# Designing a minibinder for a halobacterial STAS/SEC14 domain-containing protein

The target is a STAS/SEC14 domain-containing protein from Halobacteria.

Target sequence: MTSQRNEIPDPDRYEWEFENRDGVGIWFMNGWQGFADETLEAASQHYRERGKQSDIEATVAVFGDETSLPKETQEYMGEEWSANGAYTGVERVGFVSDGITAMAVKSRMDIDGAEVESFDDLEAALEWARGA

Starting binder: ETEELRLIREGLRKIIKYAKKEGLDTSKLEEVLASSDLDKLMRYHGQAMKKLPASQAELQEEAQSIQIKVMRLKRKAEEQ

Predicted structure:
């Protein structure tokens, strides 16, 4: 039986969830409040390790409603996820949030050879990530 | 000591000082402060930072800036 979520390292310690949906890796950060903390660092490392695997062609990160990113954290995420995207070699990197968080992170990113886009709807992001 | 250790210890010491003023038990944080395990230091600093009350927004902002600076230094070192 293929796991739907919780394909993450050390789930007793971290709160994000991961799912591979038809070649799109999805990171659900619903429990993360937006602090630059061990959760962010571990999610970054997991993204690099898992997103580099051949079954992942694109990625989508989903921020929860309670996520609030200070400007410095937005800048850090833009830098880190640009490097992460380049490291994994995925073709498309999407971000989803109900508010401005996804757009703020996307606006700080530049990945040579990949597209970056923000969305307010997960299904729209997934359709885009699959290349449709 | 490395710059990463120096920075994170500085951040943790400030949080410990606040916690002592509030009468909170700081014994675990003081134990961690003596460690040279950067990941452990960052974990406890981050946990303590997140527990700061709204009245300590400036301290929390300083702690978050330290956390980010250390994370950047770690990434740079890993790229070597």

All structures here are predicted, and every outcome comes from scoring those modelled interfaces, with nothing measured.

## Helix 4 and the target's charged surface

Problem: What does R72F do in the binder's helix 4?

Solution: The variant scores far below the starting design, which remains the working design. R72 lies against target Y76 and forms a salt bridge with target E79, whereas the variant has no reliable placement. Phenylalanine cannot pair with a carboxylate, so losing the charge is a likely cause.

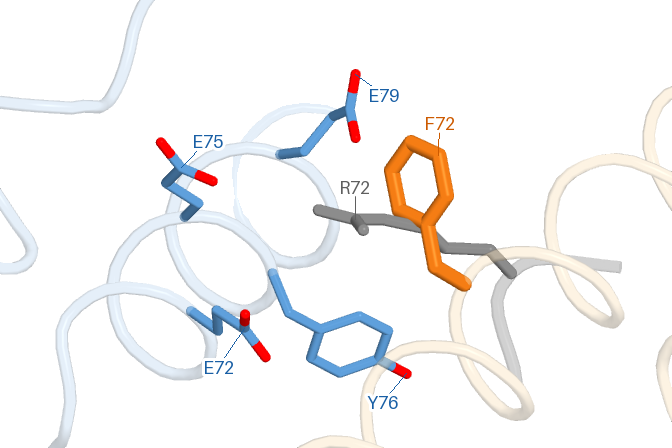
R72F near target E72, Y76 and E79, with the old side chain gray, the new one orange and target residues blue. Dashes in these pictures mark polar contacts in a single prediction; the discussion ignores those that don't recur across predictions.

Problem: How does E78Q, further along that helix, fare?

Solution: The modelled interaction gets stronger, and this becomes the working design. E78 only grazes target Q45, and Q78 has no lasting contact. Meanwhile, binder Q67 gains a hydrogen bond to the target's A36 backbone, and binder M71 leaves target L40. Shedding a negative charge near an acidic surface may help.

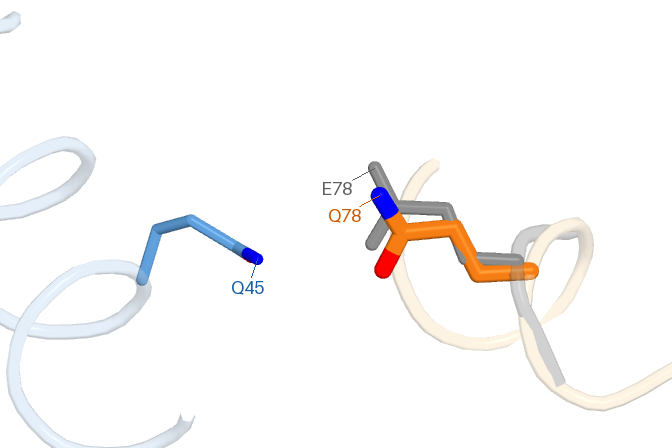
E78Q beside target Q45.

Problem: What follows from K74L, R75K and E79K in helix 4?

Solution: The variant scores far below the working design and is dropped. Binder K74 pairs with target E41 and R75 with target E80, while binder E79 has no regular partner. The variant's position is uncertain, but leucine cannot keep the first bridge, and lysine may alter the second.

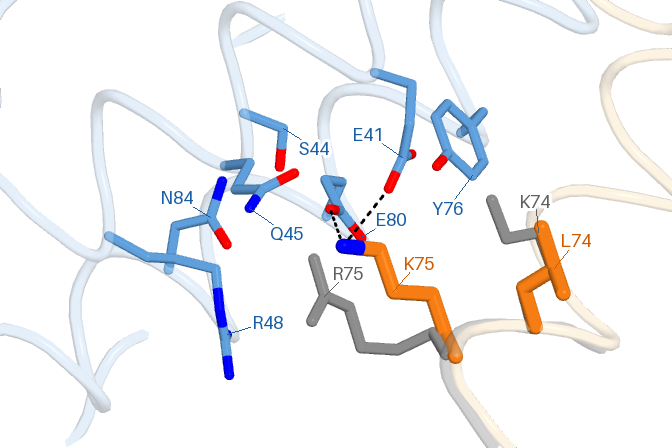
R75K and K74L with target E41, R48 and E80.

Problem: How do M71Q, R72S and R75Y compare?

Solution: The modelled interaction gets much weaker, so they are discarded. Binder M71 nestles against target A36, D37 and Y76, and the arginines bridge to target E79 and E80. Removing both charges while making position 71 polar could explain why no dependable complex emerges.

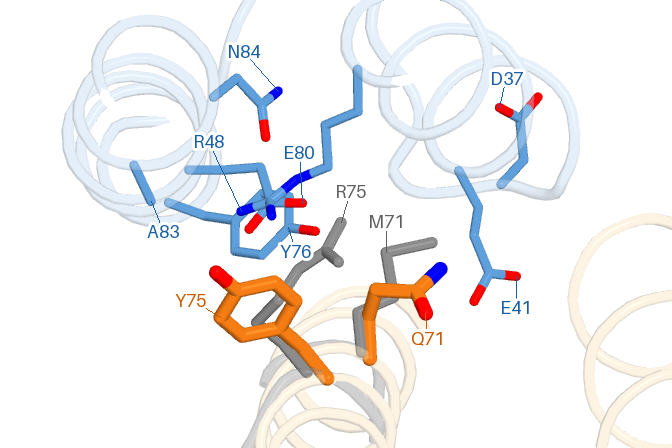
M71Q and R75Y laid onto the earlier design's pose, near target D37, Y76 and E80.

## Around target F35 and Y76

Problem: What happens with Q60R in helix 4?

Solution: The score stays about level, and Q60 is retained. Both side chains rest on target F35, suggesting that either long chain can cover the ring. A few other contacts disappear, including the bridge from binder R43 to target E38, at little apparent cost.

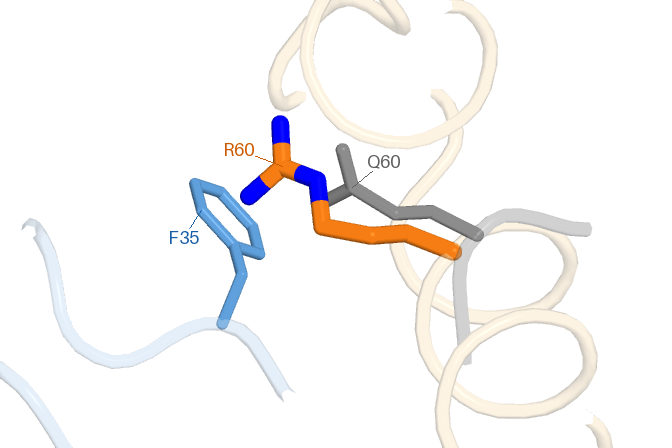
Q60R beside target F35.

Problem: What is the effect of S65P, R75F and E79G in the same helix?

Solution: This variant falls far below the working design and is set aside. Binder S65 hydrogen-bonds to target E72, and R75 pairs with target E80; the replacements can do neither. Proline and glycine may also destabilize the helix, and the model finds no convincing arrangement.

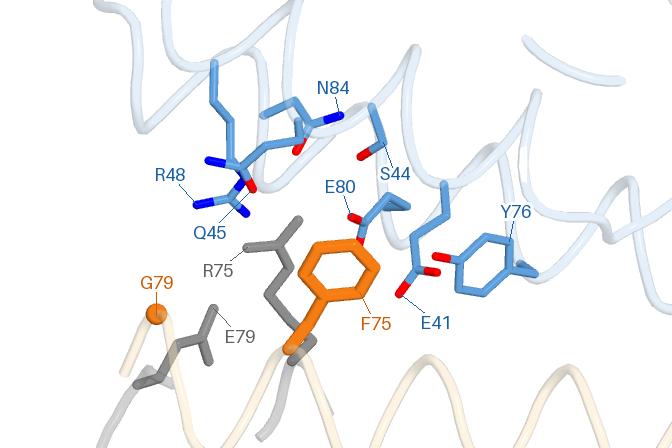
R75F and E79G laid onto the earlier design's pose, near target R48 and E80.

Problem: How does the binder respond to M71K, R75G and E79M?

Solution: Its modelled interaction becomes far weaker, and the working design stands. Lysine puts a charge where methionine meets target A36 and Y76, and glycine deletes the side chain that reaches target E80. Either could account for the lack of a settled binding position.

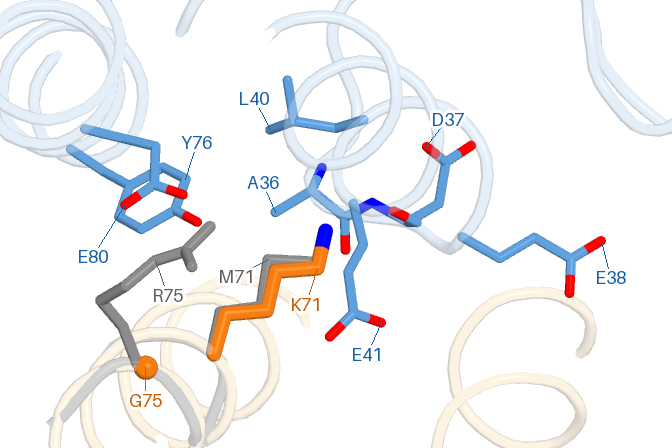
R75G and M71K laid onto the earlier design's pose, near target A36, Y76 and E80.

Problem: Where do S65K, M71G and R72N leave the design?

Solution: They score far below the working design and are not kept. The original residues supply a hydrogen bond to target E72, packing around target Y76 and a bridge to target E79. The variant cannot be placed reliably, perhaps because glycine and asparagine leave Y76 poorly covered.

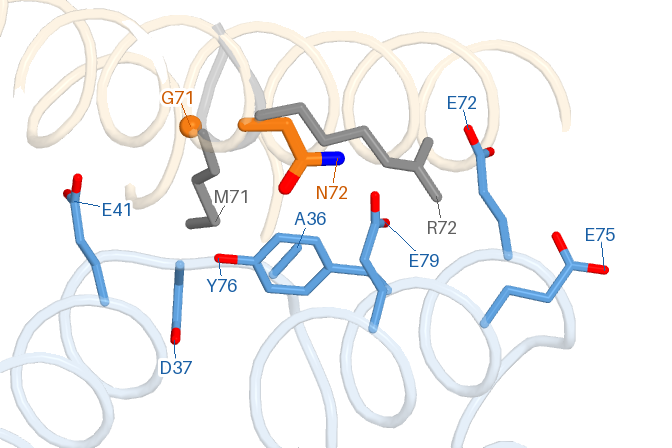
M71G and R72N laid onto the earlier design's pose, near target A36, Y76 and E79.

Problem: What about M42Y and R43Y in helix 3, with R75H in helix 4?

Solution: The modelled interaction weakens sharply, so none carries forward. Binder M42 only brushes target E41, but R43 and R75 bridge to target E38 and E80. Tyrosine and mostly neutral histidine are poor substitutes for those charges, which may be why no clear complex forms.

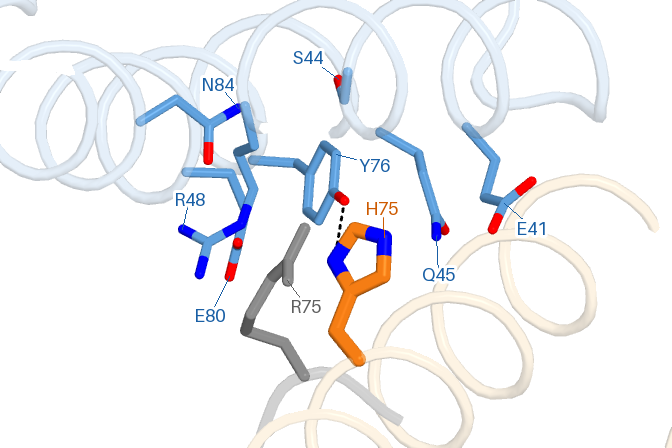
R75H with target R48 and E80.

Problem: What comes of I68T and M71V in helix 4?

Solution: The pair scores far below the working design and is abandoned. Binder I68 sits among target A36, E72, T73 and Y76, with M71 sharing A36 and Y76. The variant's placement is doubtful; the smaller replacements probably underfill this patch.

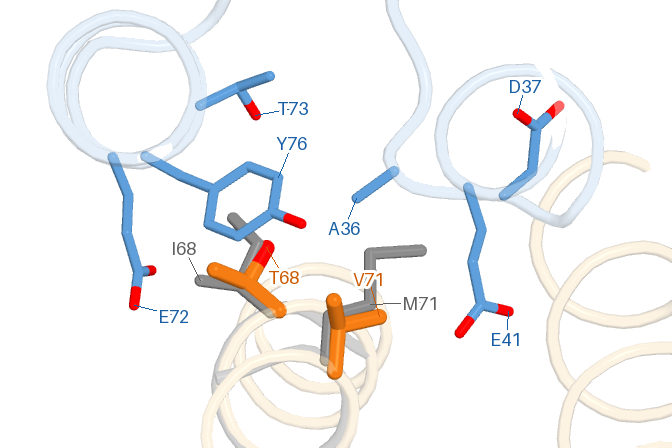
I68T and M71V laid onto the earlier design's pose, near target A36, T73 and Y76.

## Polar edges and the packed center

Problem: How do E61K and E79D in helix 4 perform?

Solution: The variant scores above the working design and replaces it. Binder position 61 has no consistent contact either way, but D79 forms a salt bridge with target R48 that the longer glutamate lacked. That bridge may contribute, as may K61's charge. The gain comes despite binder R43 losing its bridge to target E38 and Q67 its backbone hydrogen bond.

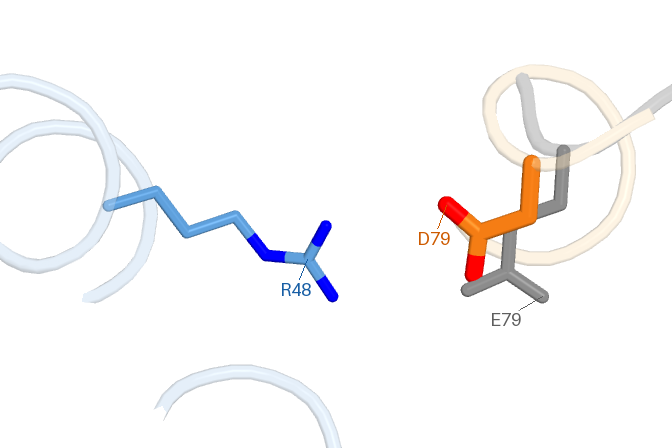
E79D beside target R48.

Problem: What does S65R do midway along helix 4?

Solution: The modelled interaction gets weaker, so serine stays. S65 hydrogen-bonds to target E72, which arginine hardly reaches, and binder R43 newly leans on target R13. Despite arginine's complementary charge, a short hydrogen-bond donor seems to fit better.

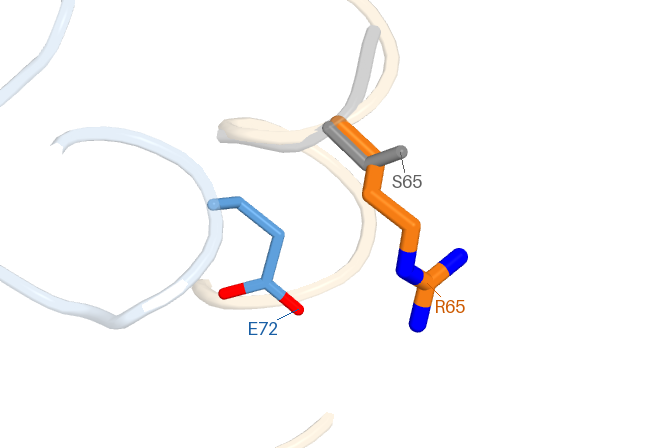
S65R beside target E72.

Problem: What results from K50M in helix 3 and I68Y in helix 4?

Solution: The score drops far below that of the working design, which is unchanged. M50 keeps target F35 and adds Q33 but gives up the salt bridge to D37. Y68 trades target E72 for L40, while binder Q67 and Q78 gain hydrogen bonds. The lost bridge or the bulkier ring may outweigh these additions.

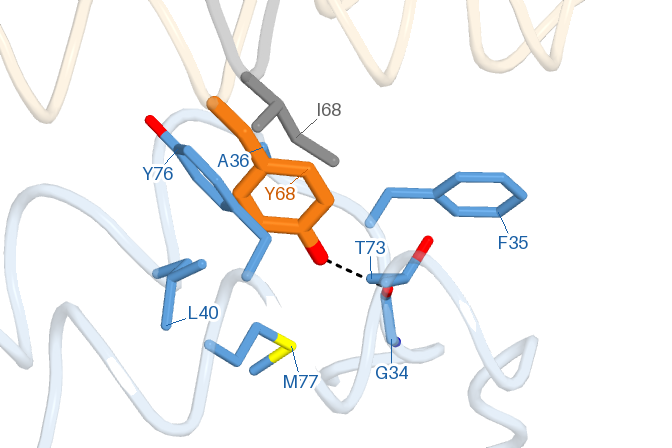
I68Y with target A36, L40, T73 and Y76.

Problem: How does Q47D in helix 3 fare alongside M71E and R72K?

Solution: The modelled interaction is much weaker, and the variant is dropped. Binder Q47 skims target E38, M71 packs against target A36, E41 and Y76, and R72 pairs with target E79. No trustworthy placement emerges, plausibly because the new acids face acidic residues. Lysine keeps the charge at 72, but its own effect is unknown.

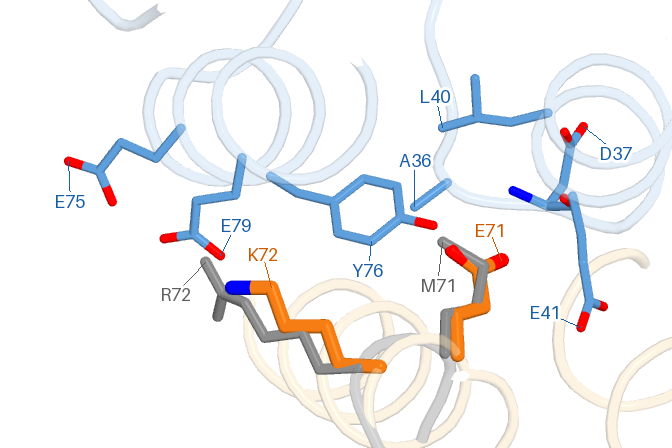
M71E and R72K laid onto the earlier design's pose, near target E41, Y76 and E79.

Problem: What happens when M42T and R43N in helix 3 join D79F?

Solution: The variant lands far below the working design and goes no further. Binder position 42 still just grazes target E41. N43 has only fleeting contacts where arginine packed against target E38, and F79 loses the bridge to target R48. Those losses probably outweigh the easing of repulsion between binder D39 and target E41.

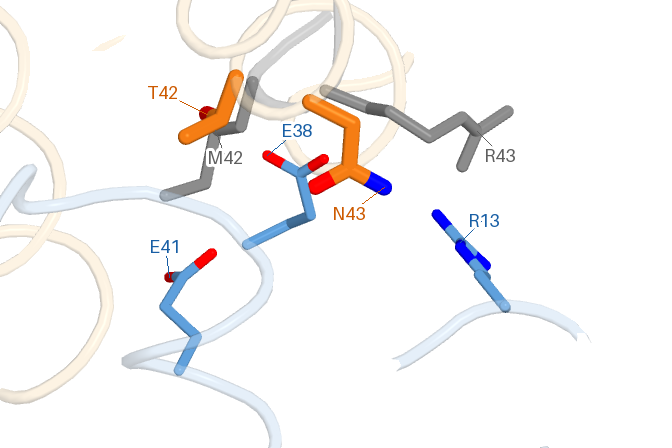
R43N and M42T with target R13, E38 and E41.

Problem: What do A34K in helix 2, Q47E in helix 3 and M71L in helix 4 do?

Solution: The modelled interaction strengthens, making this the working design. Binder position 34 makes no regular contact before or after, and 47 loses its faint touch on target E38. L71 keeps methionine's partners, target A36, E41 and Y76, and binder Q67 regains its bond to the A36 backbone. Leucine may fit more snugly, but the contacts do not single out a cause.

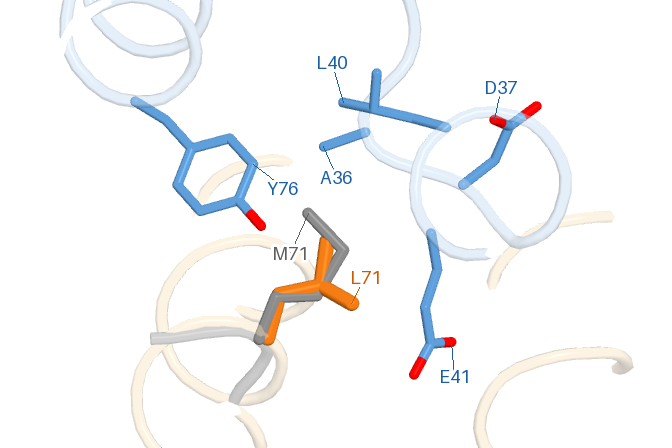
M71L with target A36, E41 and Y76.

Problem: How does M49A in helix 3 combine with Q60Y and R75K?

Solution: The variant scores far below the working design and is not adopted. Binder A49 and Y60 still touch target F35, and K75 still bridges to target E80, but it loses arginine's packing on target R48. Binder D79's bridge to R48 also goes, as do Q64's hydrogen bond to target T73 and Q67's to A36. New contacts with target G34, F35 and P70 apparently cannot compensate.

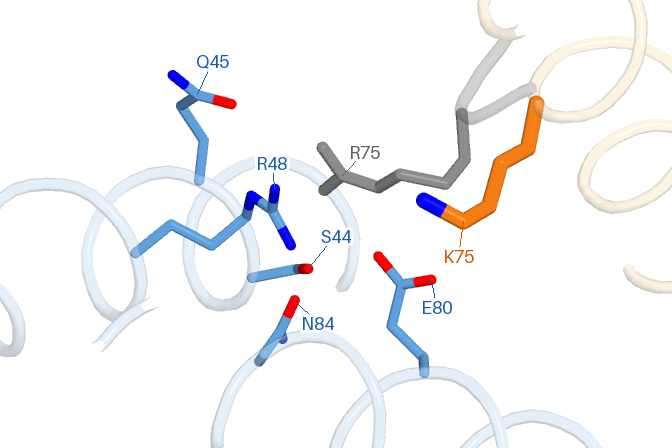
R75K with target R48 and E80.

## The whole interface

The best design carries A34K, Q47E, E61K, M71L, E78Q and E79D. It scores far above the starting design, and its interface is predicted with confidence.

Final binder: ETEELRLIREGLRKIIKYAKKEGLDTSKLEEVLKSSDLDKLMRYHGEAMKKLPASQAELQKEAQSIQIKVLRLKRKAQDQ

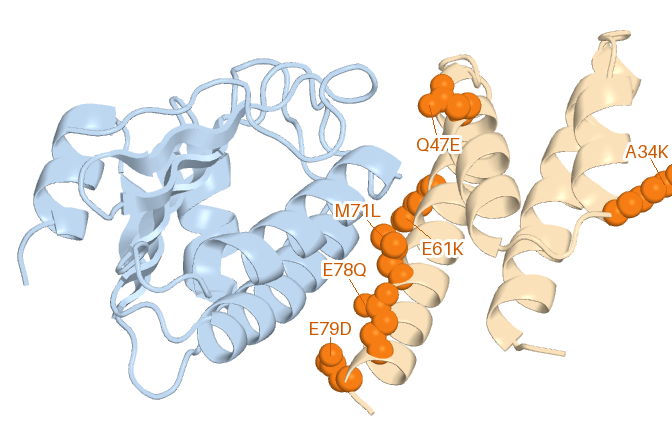
The final complex, with the target pale blue, the binder pale orange and side chains that differ from the start as orange spheres.

The predictions favor a nonpolar center, with binder I68 and L71 against target A36 and Y76. Binder M49, K50, Q60 and Q64 cover target F35, while Q64 and Q67 hydrogen-bond to the A36 backbone.

Around this center, they favor positive side chains facing the target's acids: binder K50 to D37, K74 to E41, R72 to E79 and R75 to E80. They also favor a small donor at binder 65 for target E72, neutral glutamine at 78, and aspartate at 79 opposite target R48.

They disfavor phenylalanine at binder 72 and arginine at 65. Replacing R75, shrinking or enlarging I68, and putting a small, polar or charged residue at 71 also look best avoided, although these appear only alongside other changes.